# Shaping a nanobody against an ASCH domain

A phenylalanine in a target loop stands out at this site, where several side chains of a nanobody gather around it. The target is an ASCH domain-containing protein from Rhodobacterales.

Target: MATLHLPLKGVYFDQIKSGEKVEEYRLATPFWVKRIEGREYDGIELAKGYPPKGDTSRRITRQWRGYRKTTITHPHFGPDPVEVYAIRVNP

Starting nanobody: QVQLQESGGGLVQPGGSLRLSCAASGSDVHLDMMGWYRQAPGKQRELVAAIYEAGYTKYADSVKGRFTISRDNAKNTVYLQMNSLKPEDTAVYYCTALNLGLRRFYWGQGTQVTVSS

Co-folded model of the target and the binder:
């Protein structure tokens, strides 16, 4: 099995690193469906942006603990339902 | 916060074309989706088109083949090319954006598109 690579914007990476953020959301677009739906991984590599290979200061590893697929109907996500993967990134 | 500024609306004859632009500015410029909603008088607001970071697009059935959404990620700007316009396309068009991480959905102030003789 392979490693799932998740690039993240700044504050979300830090929140996962600290343990504050336990799920990372991705919109269920064809790109993410191909990478998540029905897949199993050895682990997750989270990166702060797109660091060069070998830059360990902006990378962390987590155990693959699966995901949940859910549809969110809430005004904070707009007037239409939004389908997301909630990927477990901390215990 | 993100501010969305629309431009390009106006009056056009049936069969004509318009190009809408919307620039996003502010501190929360990571936008998982940008798009356009429209609302005609007495109608519910409806999604017209959306574009996602990986270039995936969605369109309302009523505009497929006539409208094209595109995005310039370097400028955080979304465009809507509207061709073969019909009177039924008359509406206020709202630029929208979603920051999924912050759970925030942003609306522009809207721009009027009128398709009439």

Numbering runs sequentially along each chain rather than by an antibody scheme. The binder's CDR3 meets that phenylalanine, Phe77, and the target strand Tyr25–Leu27. CDR2 covers target Leu27 and Thr29–Phe31, while framework Tyr37 and Trp107 rest on target Pro79.

All structures and binding effects here are predictions and may be mistaken. Each mutant is made from and compared with the template, the best design so far.

## L98V/L100R

L98V/L100R is expected to hurt badly. In CDR3, Leu98 touches target Phe77, and Leu100 nestles among target Tyr25, Arg26, Leu27, Phe77 and Val84. The mutant has no reliable pose, plausibly because a charge suits this largely nonpolar patch poorly.

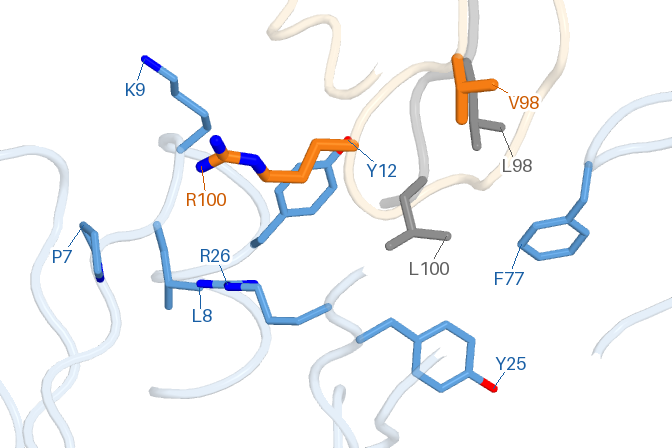
L98V/L100R overlaid on the earlier pose, with old side chains gray, new ones orange and target residues, including Tyr25 and Phe77, blue. Here and below, any dashes link polar atoms that lie close in one sampled model; the discussion ignores those that don't recur across predictions.

## N99R/L100E/F105R

Computed binding drops steeply with N99R/L100E/F105R. Binder Asn99 only grazes target Tyr12, but binder Phe105 lies along target Phe77–Pro79. Charging both Leu100 and Phe105 probably spoils CDR3's hydrophobic packing, though no dependable structure shows this.

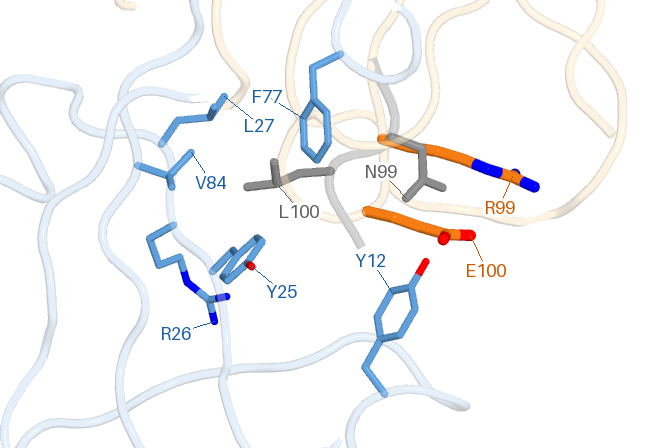
L100E and N99R overlaid on the earlier pose, near target Tyr12, Leu27 and Phe77.

## Y52L/Y56L

Y52L/Y56L greatly underperforms in silico and cannot be placed confidently. In CDR2, Tyr52 covers target Leu27 and Thr29, and Tyr56 covers target Thr29 and Pro30. Leucine is hydrophobic but may lack the reach and flat face of these rings.

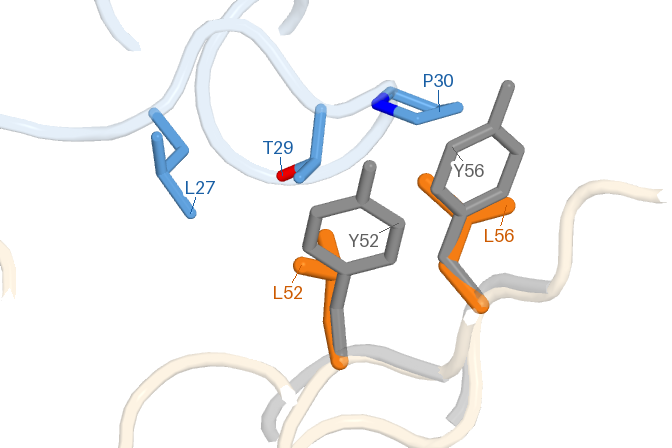
Y52L/Y56L overlaid on the earlier pose, beside target Leu27, Thr29 and Pro30.

## A54Y/G101R

A54Y/G101R is expected to enhance affinity and becomes the template. In CDR2, Ala54 touches target Phe31, whereas Tyr54 also reaches target Trp32. In CDR3, Gly101 merely brushes target Tyr12; Arg101 rests against it and forms a salt bridge with target Glu24, despite the nearby positive charge of target Arg26. Either mutation could supply the gain.

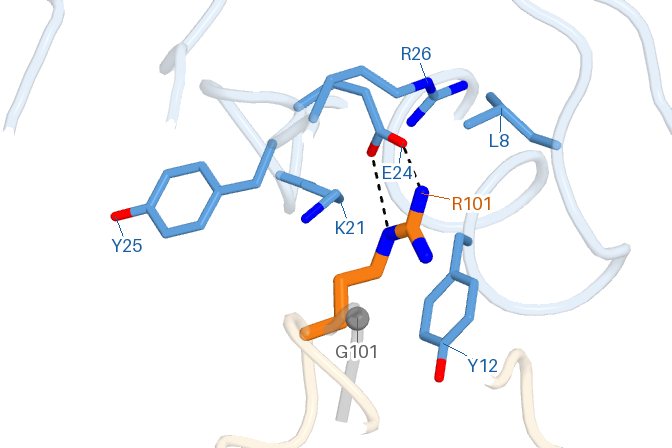
G101R with target Tyr12, Glu24 and Arg26.

## D32Y/R103K

D32Y/R103K is expected to reduce affinity sharply. Tyr32 in CDR1 keeps the aspartate's contact with target Leu27. Binder position 103 trades target Phe77 for Tyr25 and Ile72, approaching the like charge of target Arg68. The pose shifts: framework Tyr37 and Arg45 gain target Phe77, but Tyr37 loses target Pro79 and its hydrogen bond to Asp80, apparently a poor exchange.

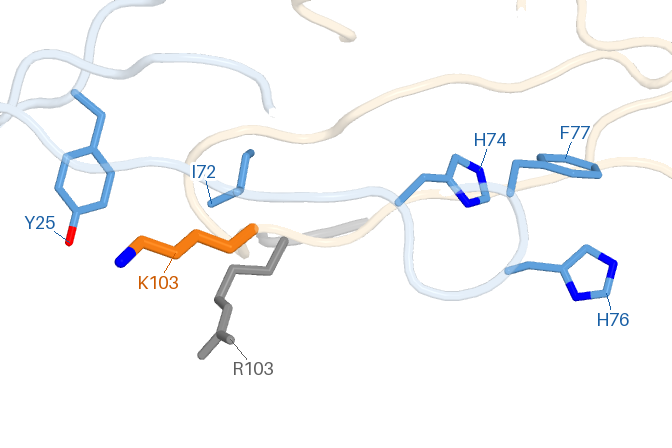
R103K with target Tyr25, Ile72 and Phe77.

## Y52Q/R104D

With Y52Q/R104D, computed binding goes far down and the pose is uncertain. The binder loses its ring over target Leu27 and Thr29. CDR3 Arg104, whose backbone hydrogen-bonds to target His76, reverses charge. Aspartate could keep a backbone bond, so the missing ring is a reasonable suspect.

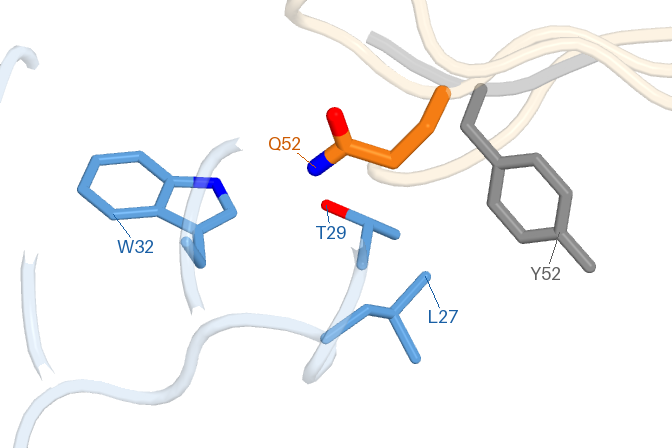
Y52Q with target Leu27, Thr29 and Trp32.

## V29I/R103G/F105L

V29I/R103G/F105L underperforms severely in silico. Val29 in CDR1 has no consistent target contact, while binder Arg103 and Phe105 both touch target Phe77. Without a trustworthy pose, the contacts cannot say which change is costly.

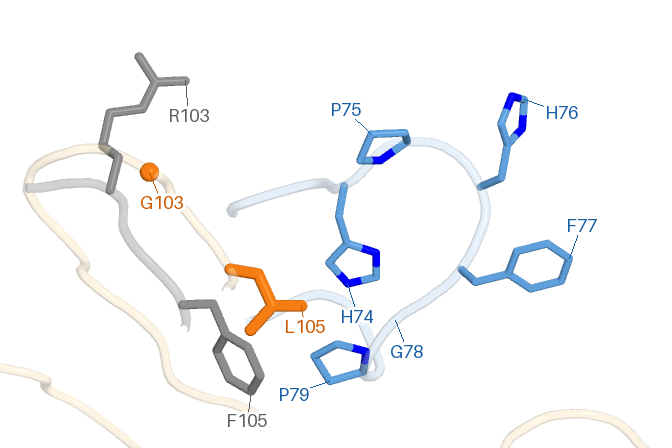
F105L and R103G beside target His76, Phe77 and Pro79.

## Y52W/Y56R/L100F

Y52W/Y56R/L100F is expected to hurt greatly and yields no convincing complex. Both CDR2 tyrosines around target Thr29 are replaced, and binder Leu100 grows into a ring. Phenylalanine remains nonpolar but might crowd the space near target Leu27 and Val84.

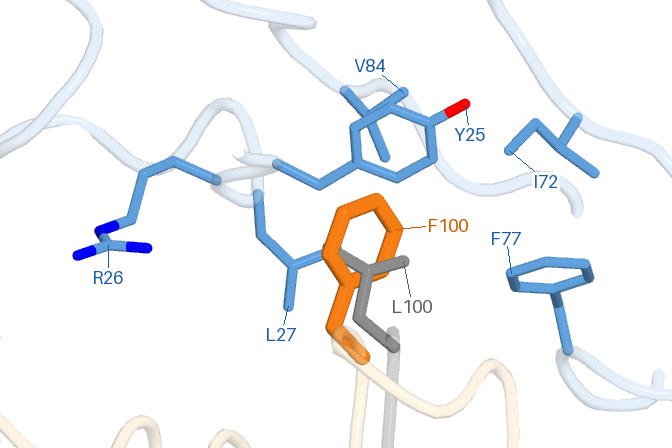
L100F overlaid on the earlier pose, among target Tyr25, Leu27, Phe77 and Val84.

## Y54F/F105T

Computed binding falls a long way for Y54F/F105T. Binder Phe54 keeps the tyrosine's contacts with target Phe31 and Trp32. Binder Thr105, however, touches target His74 in place of Phe77–Pro79 and lacks the backbone bond to His76. Binder Leu100 and Arg103 also lose target Phe77, although binder Trp107 gains it. The small, polar threonine looks the likelier cause.

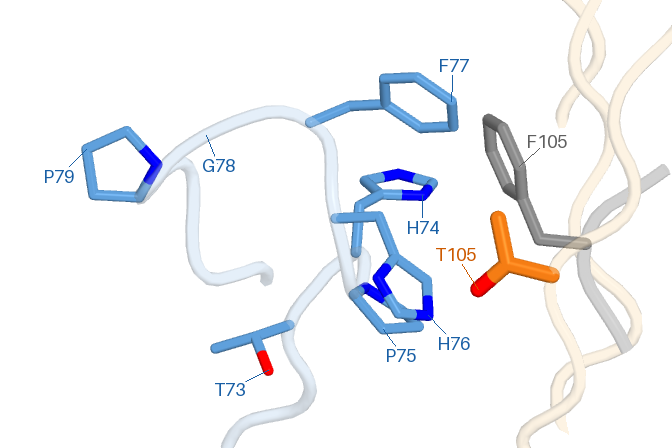
F105T with target His74, His76 and Phe77.

## Y52H/L100V/F105L

Y52H/L100V/F105L is expected to reduce affinity markedly, and its placement is unresolved. All three binder side chains shrink, which may thin the packing over target Leu27 and Phe77 simultaneously.

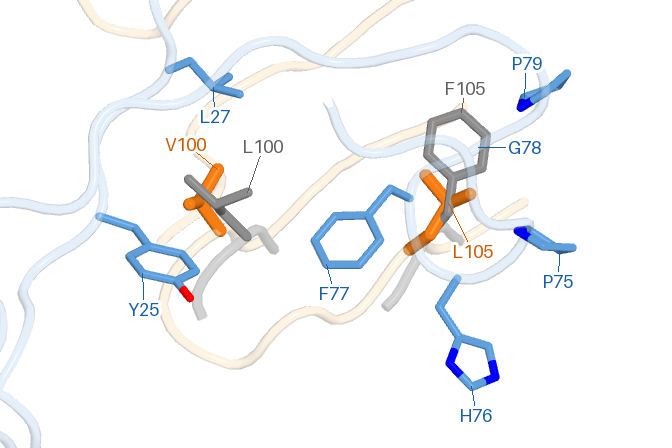
L100V and F105L overlaid on the earlier pose, near target Leu27 and Phe77.

## Y54H/R104Y

Y54H/R104Y underperforms in silico, though less drastically. Binder His54 still meets target Phe31 and Trp32, and binder Tyr104 retains the backbone bond to target His76. The contacts leave the loss unexplained; perhaps the more polar histidine suits these aromatic neighbours less well.

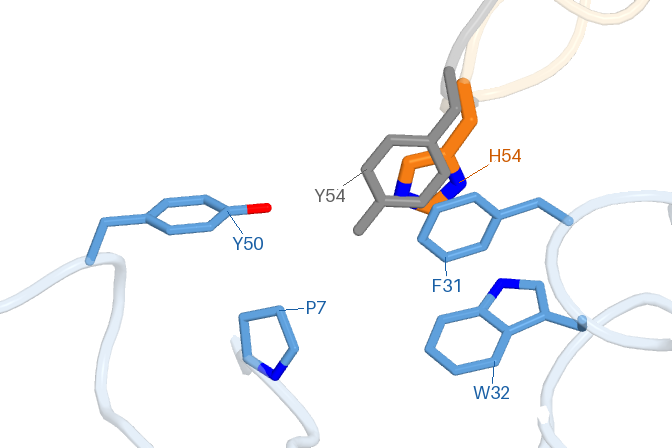
Y54H with target Phe31 and Trp32.

## Y52V/L102V/F105M

Computed binding plunges with Y52V/L102V/F105M, and no clear pose emerges. Binder Leu102 hardly reaches target Tyr12, so losing the rings against target Leu27 and Phe77 seems more consequential.

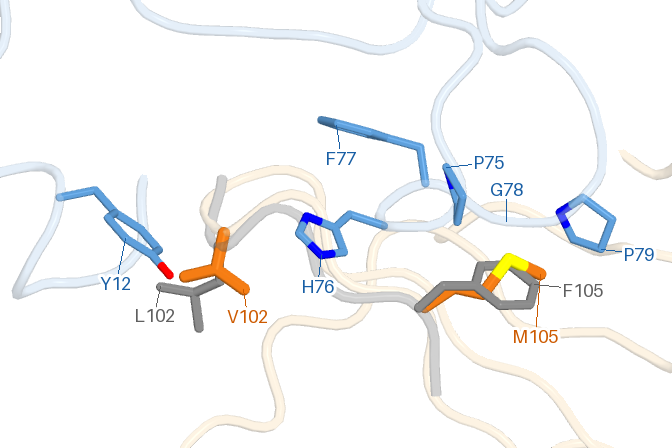
F105M and L102V overlaid on the earlier pose, near target Tyr12 and Phe77.

## E53W/L98K

E53W/L98K is expected to hurt severely. In the template, CDR2 Glu53 hydrogen-bonds to target Trp32, and CDR3 Leu98 lies against target Leu27 and Phe77. Tryptophan cannot accept that bond as glutamate does, and lysine brings charge to a nonpolar surface. Either may explain why the mutant lacks a credible pose.

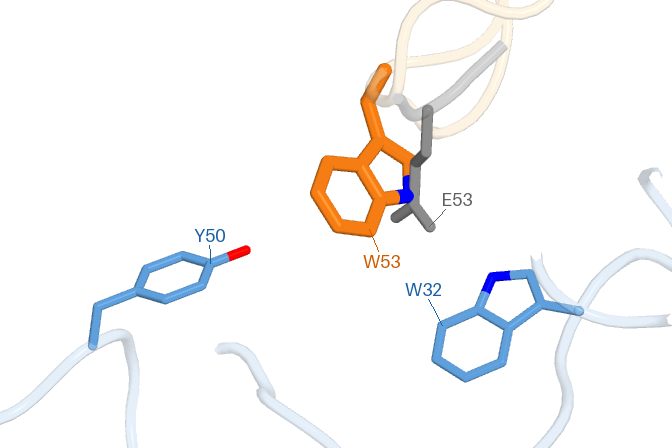
E53W overlaid on the earlier pose, beside target Trp32 and Tyr50.

## E53W/R101I

E53W/R101I also underperforms heavily in silico, with no settled pose. Isoleucine cannot keep binder Arg101's salt bridge to target Glu24. E53W is now common to two large losses, which implicates it without isolating it.

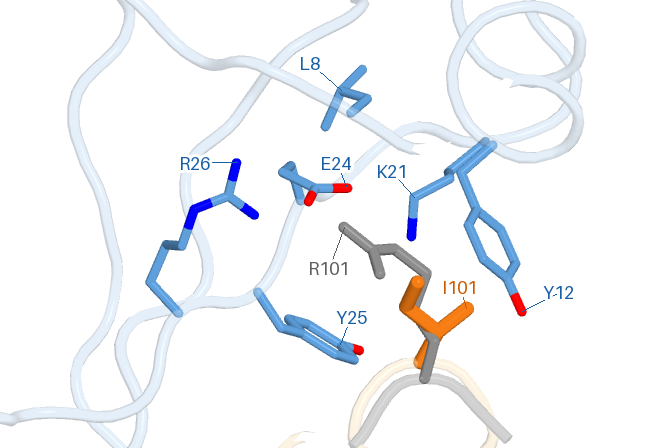
R101I with target Tyr12, Lys21 and Glu24.

## H30A/R103G

Computed binding goes up with H30A/R103G, and both mutations enter the template. Ala30 in CDR1 keeps the histidine's contact with target Lys9. Binder Gly103 only skims target His76 and Phe77, whereas arginine leans on Phe77. Contacts do not explain the gain, though glycine may let CDR3 relax. R103G's earlier appearance in a losing mutant evidently did not rule it out.

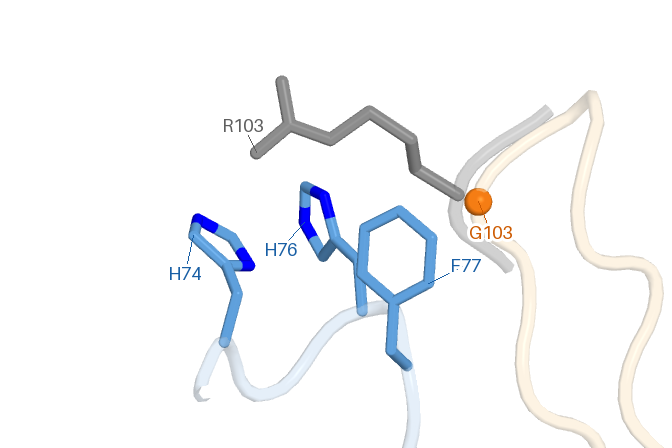
R103G with target His74, His76 and Phe77.

## N99S/R101N/F105L

N99S/R101N/F105L is expected to help and is carried forward. Binder Ser99 gives up a marginal contact with target Tyr12. Binder Asn101 still touches Tyr12 and exchanges the salt bridge for a hydrogen bond to target Lys21, possibly easing repulsion from target Arg26. Binder Leu105 keeps target Phe77 and the backbone bond to His76, but releases Gly78 and Pro79.

Nearby, binder Arg104 swaps its backbone bond for packing against target His76, and binder Leu100 loses target Phe77. No single mutation can take the credit.

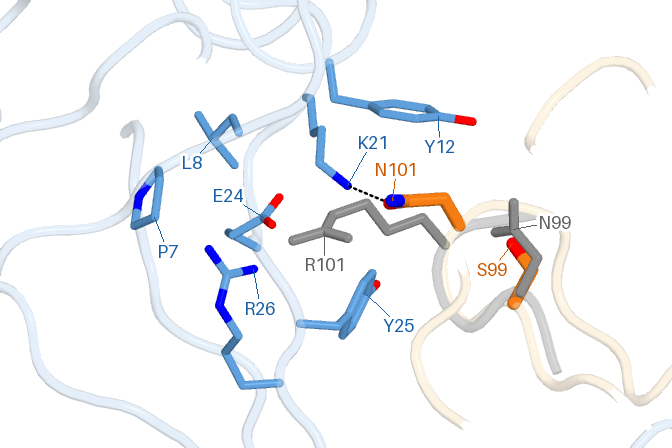
R101N and N99S with target Tyr12, Lys21 and Arg26.

## What this target wants

The best design carries H30A/A54Y/N99S/R101N/R103G/F105L and far outperforms the starting nanobody in silico.

Final nanobody: QVQLQESGGGLVQPGGSLRLSCAASGSDVALDMMGWYRQAPGKQRELVAAIYEYGYTKYADSVKGRFTISRDNAKNTVYLQMNSLKPEDTAVYYCTALSLNLGRLYWGQGTQVTVSS

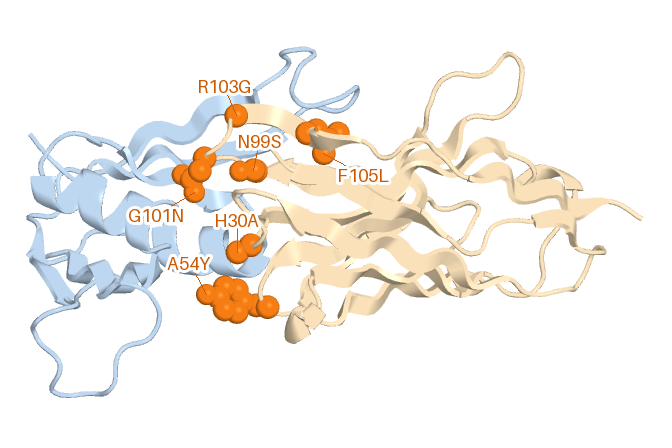
The final complex, with the target pale blue, the binder pale orange and side chains that differ from the start as orange spheres.

The predictions favor a hydrophobic centre: binder Leu98 against target Leu27 and Phe77, and binder Leu100 against target Tyr25–Leu27 and Val84. Binder position 105 suits a nonpolar side chain, phenylalanine or in some combinations leucine, with its backbone bonded to target His76. Framework Tyr37 and Trp107 support this region at target Pro79.

In CDR2, they favor tyrosines at 52, 54 and 56 along target Leu27–Trp32, with binder Glu53 hydrogen-bonded to Trp32. Binder position 101 suits a polar side chain that reaches target Lys21 or Glu24, while binder positions 30 and 103 can be small.

Because every mutant combines changes, these preferences remain inferences. Still, the predictions argue against charge at binder positions 98, 100 or 105, threonine at 105, tryptophan at 53, and replacing binder Tyr52 or Leu100.